User: The target is egg-white cystatin.

Target sequence: MSFGWGLALFCYLSLWDLARTSNVLYLEKPNSTTRPGFPRPMNTNDPGVRRAARFGVYRYNNSSNDIFLFKESCITKAMVQVVRGLKYMLNVEIGRTVCDKRGHSNLDSCDFQKKKKLQQMFRCYFEVWTVPWLQRVQVLLALCH

Starting binder sequence: NQQQKEEIEKLLEMIYLLAKYFDQLYEEAKENGDEEMEEIYDQAMADAIELAMKLKAVKQQQQ

Structure prediction before any mutation:
Amino acid sequence: MSFGWGLALFCYLSLWDLARTSNVLYLEKPNSTTRPGFPRPMNTNDPGVRRAARFGVYRYNNSSNDIFLFKESCITKAMVQVVRGLKYMLNVEIGRTVCDKRGHSNLDSCDFQKKKKLQQMFRCYFEVWTVPWLQRVQVLLALCH
Amino acid sequence: NQQQKEEIEKLLEMIYLLAKYFDQLYEEAKENGDEEMEEIYDQAMADAIELAMKLKAVKQQQQ
């Protein structure tokens, strides 16, 4: 008597799982983003966004003639696009730090300049392409003013 | 739920391994001039990335 109940429940759950699996495949269709995907907003606190911004800052420091290193102070806008990886498009404010550029300092430990004469801030636009499964990061564009 | 967060992280790792596999297949298809398979593998990589992003969002909601 109770075996019939168990079999019916098992068959029902199995059919439900199959239907849900099919819906998962169709969930990829309802995303109306084109291929490659359209750029879309991203939370500026996202760890991937923060990491991408830091790589933009590395590019700026590498090409800068300033005595001090610059560091991201605020990520004001973040967009992401899926293109064989993740392309981040970021608006980032960067500020001069107390760390000497030649000192090879870890930026995480660098405080911003507090003396007004030494303070400098730039508004930057970064495009950073990441491929997580290859651990590859490439700064495509870094424009600061 | 700490156990669910650990399972989601394992799933994320598996999804990135799958994306790496599709990336390799994409390059082989491109080298062979097989544009149909090239597009299929490109789409598979995009779908893997989208799934990974959805799982990351679920993980953060559980904090």

Expert: All structures and binding effects here come from computed models of the complex, not from measurements.

User: What does M45->E do to the binder?

Expert: The predicted effect is negative. M45, in the binder's second helix, rests against the target's R84, and with glutamate the binder cannot be placed reliably. An acid might seem a natural partner for arginine, but methionine's nonpolar contact probably matters more here.

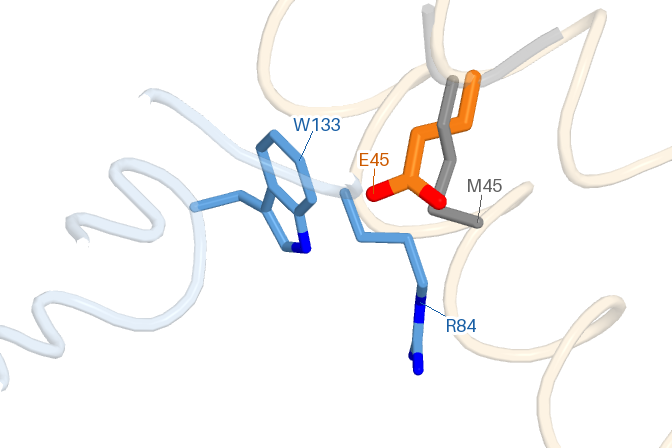
M45->E overlaid on the earlier pose near target R84 and W133, with the old side chain gray, the new one orange and target residues blue. Only one of the repeated predictions is pictured each time, with dashes for its possible hydrogen bonds; the description keeps to bonds found in a majority of the models.

User: And D23->L, in the first helix?

Expert: The modelled interface deteriorates. D23 forms a salt bridge with the target's R84 and both hydrogen-bonds to and lies against its W133. Leucine can make neither polar interaction, which may be why the binding arrangement becomes uncertain.

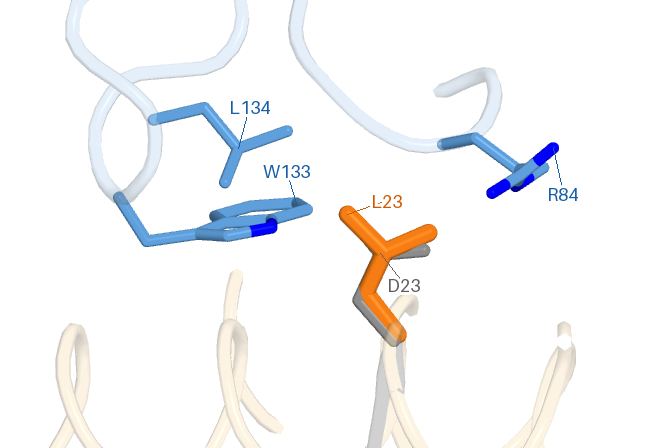
D23->L overlaid on the earlier pose, with target R84, W133 and L134.

User: What about Y26->P?

Expert: This variant is predicted to bind more weakly. The first-helix tyrosine leans on the target's R84, whereas the proline variant finds no dependable placement. Proline removes the aromatic ring and tends to disrupt helices, and either could contribute.

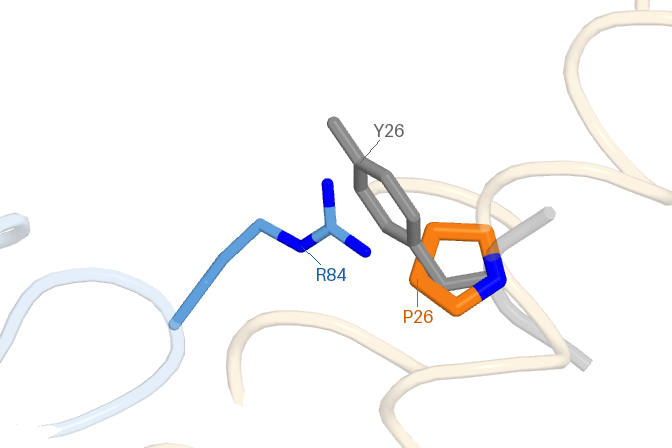
Y26->P overlaid on the earlier pose beside target R84.

User: How does its neighbor fare with E27->A?

Expert: The mutation is computed to be unfavorable. E27 pairs with the positive charge of the target's R84. Alanine is short and neutral, and the model is no longer sure of the complex, suggesting that the salt bridge helps anchor this template.

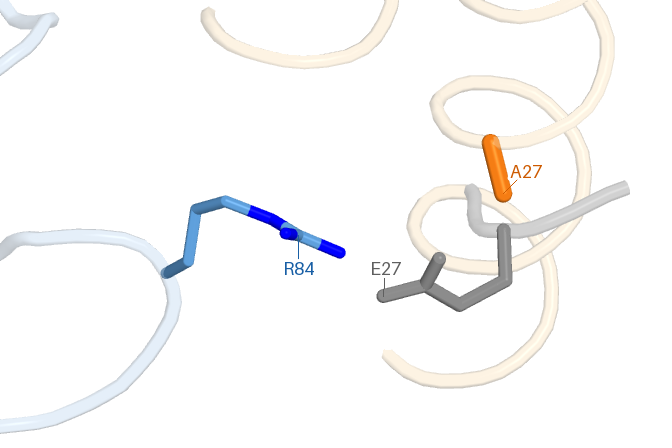
E27->A beside target R84.

User: What happens with A19->S?

Expert: Predicted binding weakens. A19, in the first helix, sits against the target's W133, and with serine no clear docking emerges. A hydroxyl may be poorly accommodated where a plain methyl group meets the ring.

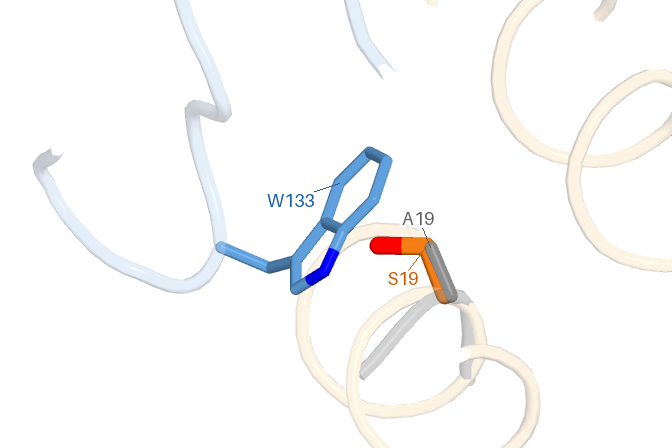
A19->S overlaid on the earlier pose beside target W133.

User: And I49->F, in the second helix?

Expert: The effect is predicted to be negative. I49 nestles among the target's V82, G85, L86 and W133. Phenylalanine is also hydrophobic, yet leaves the binder's position in doubt, perhaps because its shape fits this patch poorly.

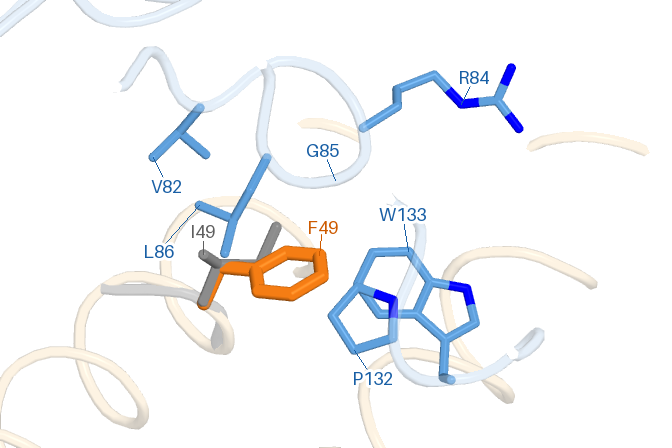
I49->F overlaid on the earlier pose, with target V82, R84, G85, L86, P132 and W133.

User: What does Y26->A give?

Expert: The modelled interface deteriorates, and the pose is unreliable. Alanine suits helices but lacks the ring that meets the target's R84. Together with the proline result, this points to the loss of the tyrosine itself as a likely cause.

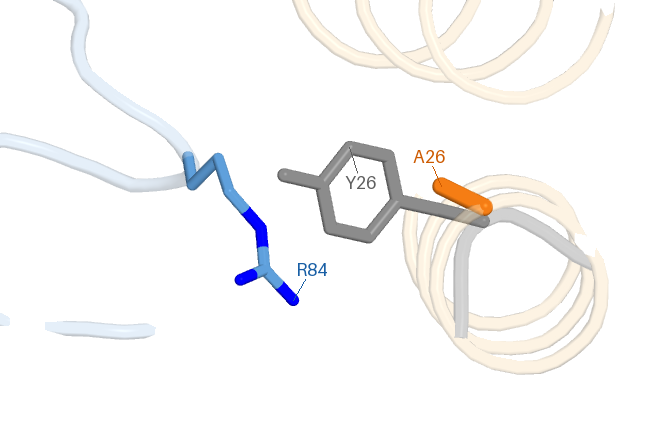
Y26->A overlaid on the earlier pose beside target R84.

User: How about K20->M?

Expert: It is computed to be unfavorable. K20, in the first helix, lies along the target's W133, and the methionine variant has no well-defined binding mode. Lysine's charge may interact usefully with the aromatic ring, though the contacts do not establish that.

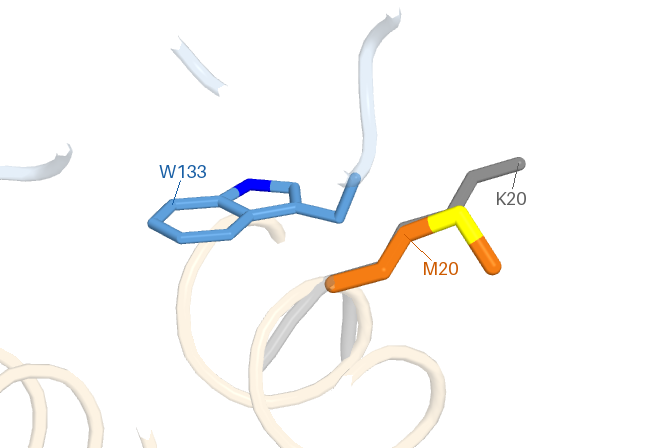
K20->M overlaid on the earlier pose beside target W133.

User: What is the effect of I49->L?

Expert: The variant is predicted to bind more weakly. Leucine matches isoleucine in size but branches differently, and the fit against the target's V82, G85, L86 and W133 gives way to an uncertain complex. As with phenylalanine, shape seems to matter beyond hydrophobicity.

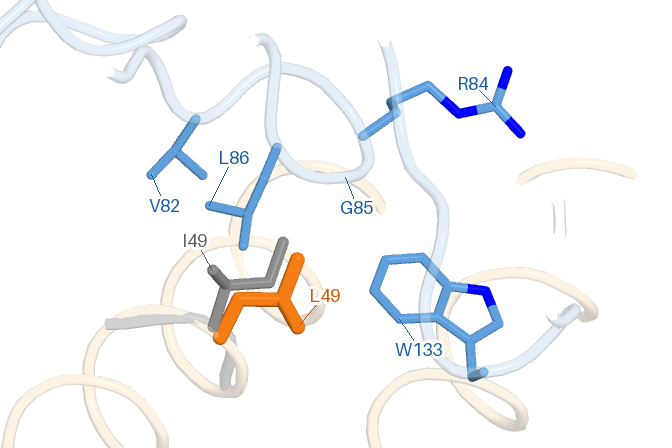
I49->L overlaid on the earlier pose, with target V82, R84, G85, L86 and W133.

User: And M53->L, a turn further along?

Expert: The predicted effect is about neutral. Methionine contacts the target's R40, while leucine meets its L86 and the binder shifts position. One contact apparently substitutes for another, and the starting design remains the template.

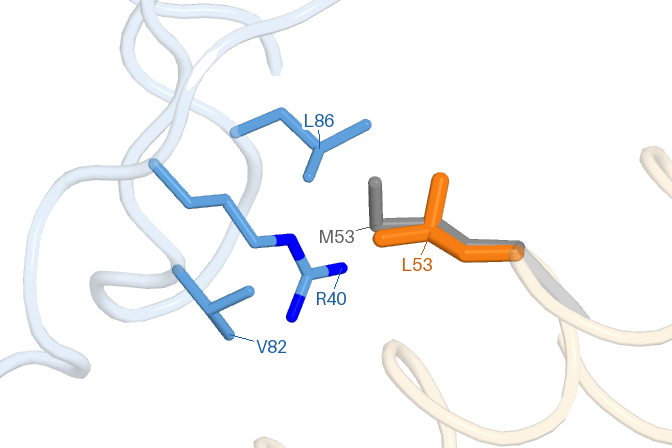
M53->L with the old binder overlaid on the new pose, near target R40, V82 and L86.

User: What does L11->Q do?

Expert: The modelled interface improves. L11, in the first helix, has no consistent partner, whereas glutamine's amide hydrogen-bonds to the target's S22. Elsewhere, binder I15 gains contact with target L15, and binder F22 and A44 with target Y12, while binder Q43 lets go of target R35. The benefit may come from this wider engagement of the target's N-terminal helical region as much as from the hydrogen bond. This variant becomes the template.

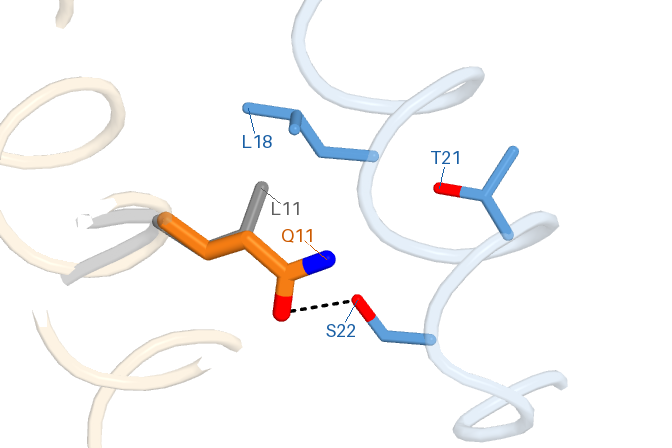
L11->Q with the old binder overlaid on the new pose, near target L18, T21 and S22.

User: On that template, what about D42->W?

Expert: Predicted binding is essentially unchanged. D42, in the second helix, only grazes the target's P36 and R84, while tryptophan reaches its R35, V82 and V83. However, the hydrogen bonds from binder Q11 to target S22 and from binder D23 to target W133 disappear, possibly cancelling the gain. The mutation is not kept.

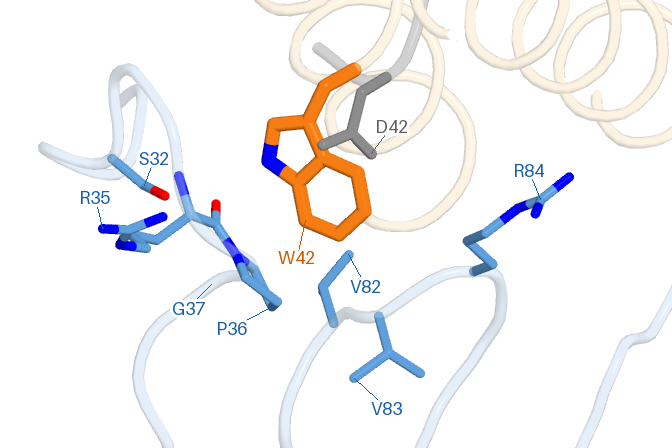
D42->W with target S32, R35, P36, G37, V82, V83 and R84.

User: And D42->S?

Expert: This is computed to be favorable. Serine is small and neutral and merely brushes the target's R84, so the contacts offer no clear explanation. It joins Q11 in the template.

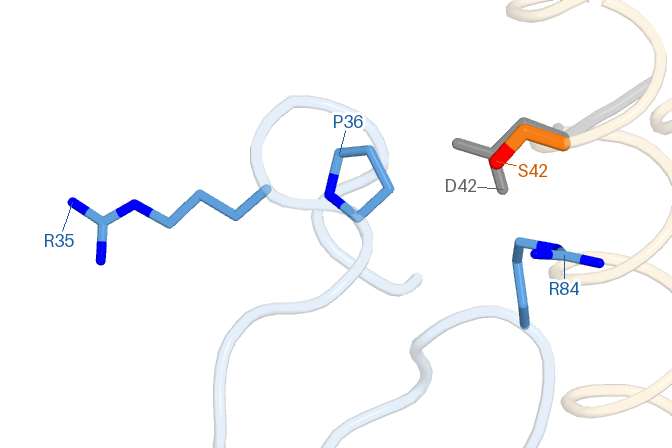
D42->S with target R35, P36 and R84.

User: How does M53->L behave in this background?

Expert: The modelled interface holds about level. Here methionine makes only glancing contact with the target's R40, M42, V80, V82 and L86, and leucine again settles against L86. The position seems to accept either, and the template keeps M53.

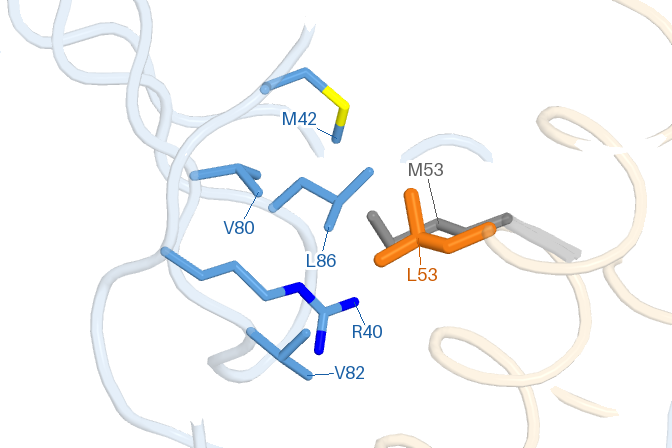
M53->L with target R40, M42, V80, V82 and L86.

User: What about Y26->T?

Expert: The predicted effect is strongly negative. Tyrosine's contact with the target's R84 gives way to a complex that cannot be modelled with confidence. Threonine has a hydroxyl but neither the reach nor the flat ring, so, like proline and alanine, it probably cannot support the arginine. Y26 stays.

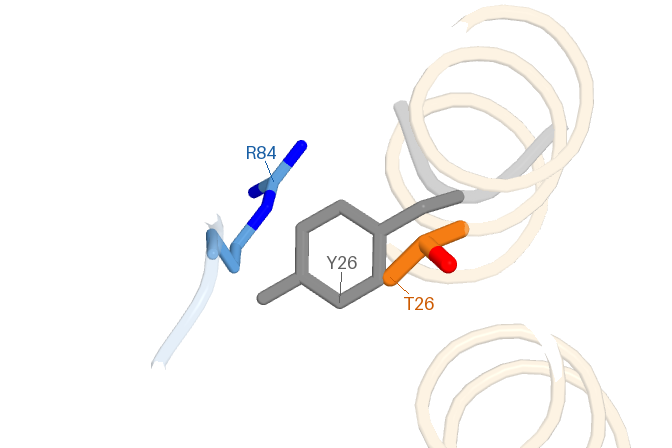
Y26->T beside target R84.

User: What happens with A46->N?

Expert: The variant is predicted to bind more tightly. A46, in the second helix, hardly reaches the target's V82. Asparagine presses against it and hydrogen-bonds to the backbone of target R84. That arginine also gains a hydrogen bond from binder Y26 and contacts with binder S42 and I49, while losing its salt bridges to binder D23 and E27. The new arrangement appears to outweigh those losses, and N46 is kept.

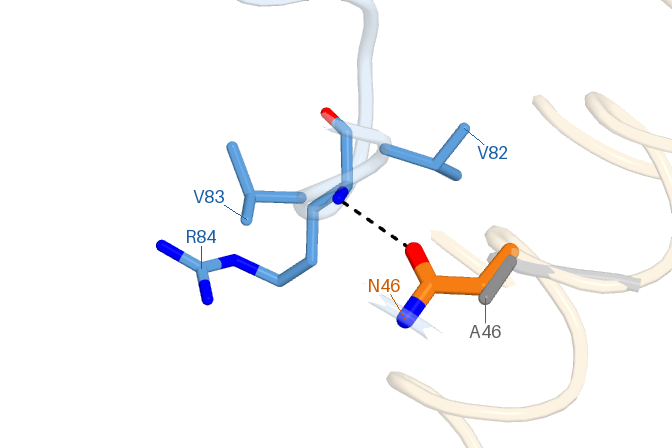
A46->N with target V82, V83 and R84.

User: Which design comes out best overall?

Expert: The one carrying L11->Q + D42->S + A46->N. It is predicted to bind far more tightly than the start, with a confidently modelled interface.

Final binder sequence: NQQQKEEIEKQLEMIYLLAKYFDQLYEEAKENGDEEMEEIYSQAMNDAIELAMKLKAVKQQQQ

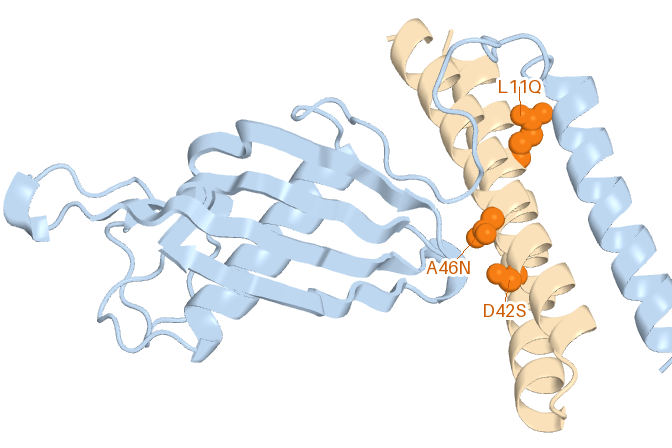
The whole final complex, with the target pale blue, the binder pale orange and the side chains that differ from the start as orange spheres.

User: What does this target want from a binder?

Expert: The predictions favor a close fit around the target's W133 and R84. Against W133, the binder uses aromatic Y16, small nonpolar A19, long K20 and hydrogen-bonding D23. Around R84, it uses the ring of Y26, nonpolar M45, a small serine at 42 and an asparagine at 46 that reaches the backbone. Position 49 favors isoleucine for the patch formed by target V82, G85, L86 and W133. Binder E50 pairs with target R40, and position 53 tolerates methionine or leucine.

The final model also covers the target's N-terminal helical region, largely with nonpolar side chains. Binder I15, L18 and L51 meet target L15, binder Y21 and F22 meet target C11, and binder D47 hydrogen-bonds to target Y12. These contacts are not tested individually. Glutamine is favored over leucine at binder position 11, although it ends up against target L18 without its hydrogen bond to S22.

The predictions argue against proline, alanine or threonine at binder position 26, leucine or phenylalanine at 49, serine at 19 and glutamate at 45. They also disfavor swapping K20, D23 or E27 for the nonpolar residues tried, though that evidence comes from the starting design, and the D23 and E27 salt bridges are absent from the final model.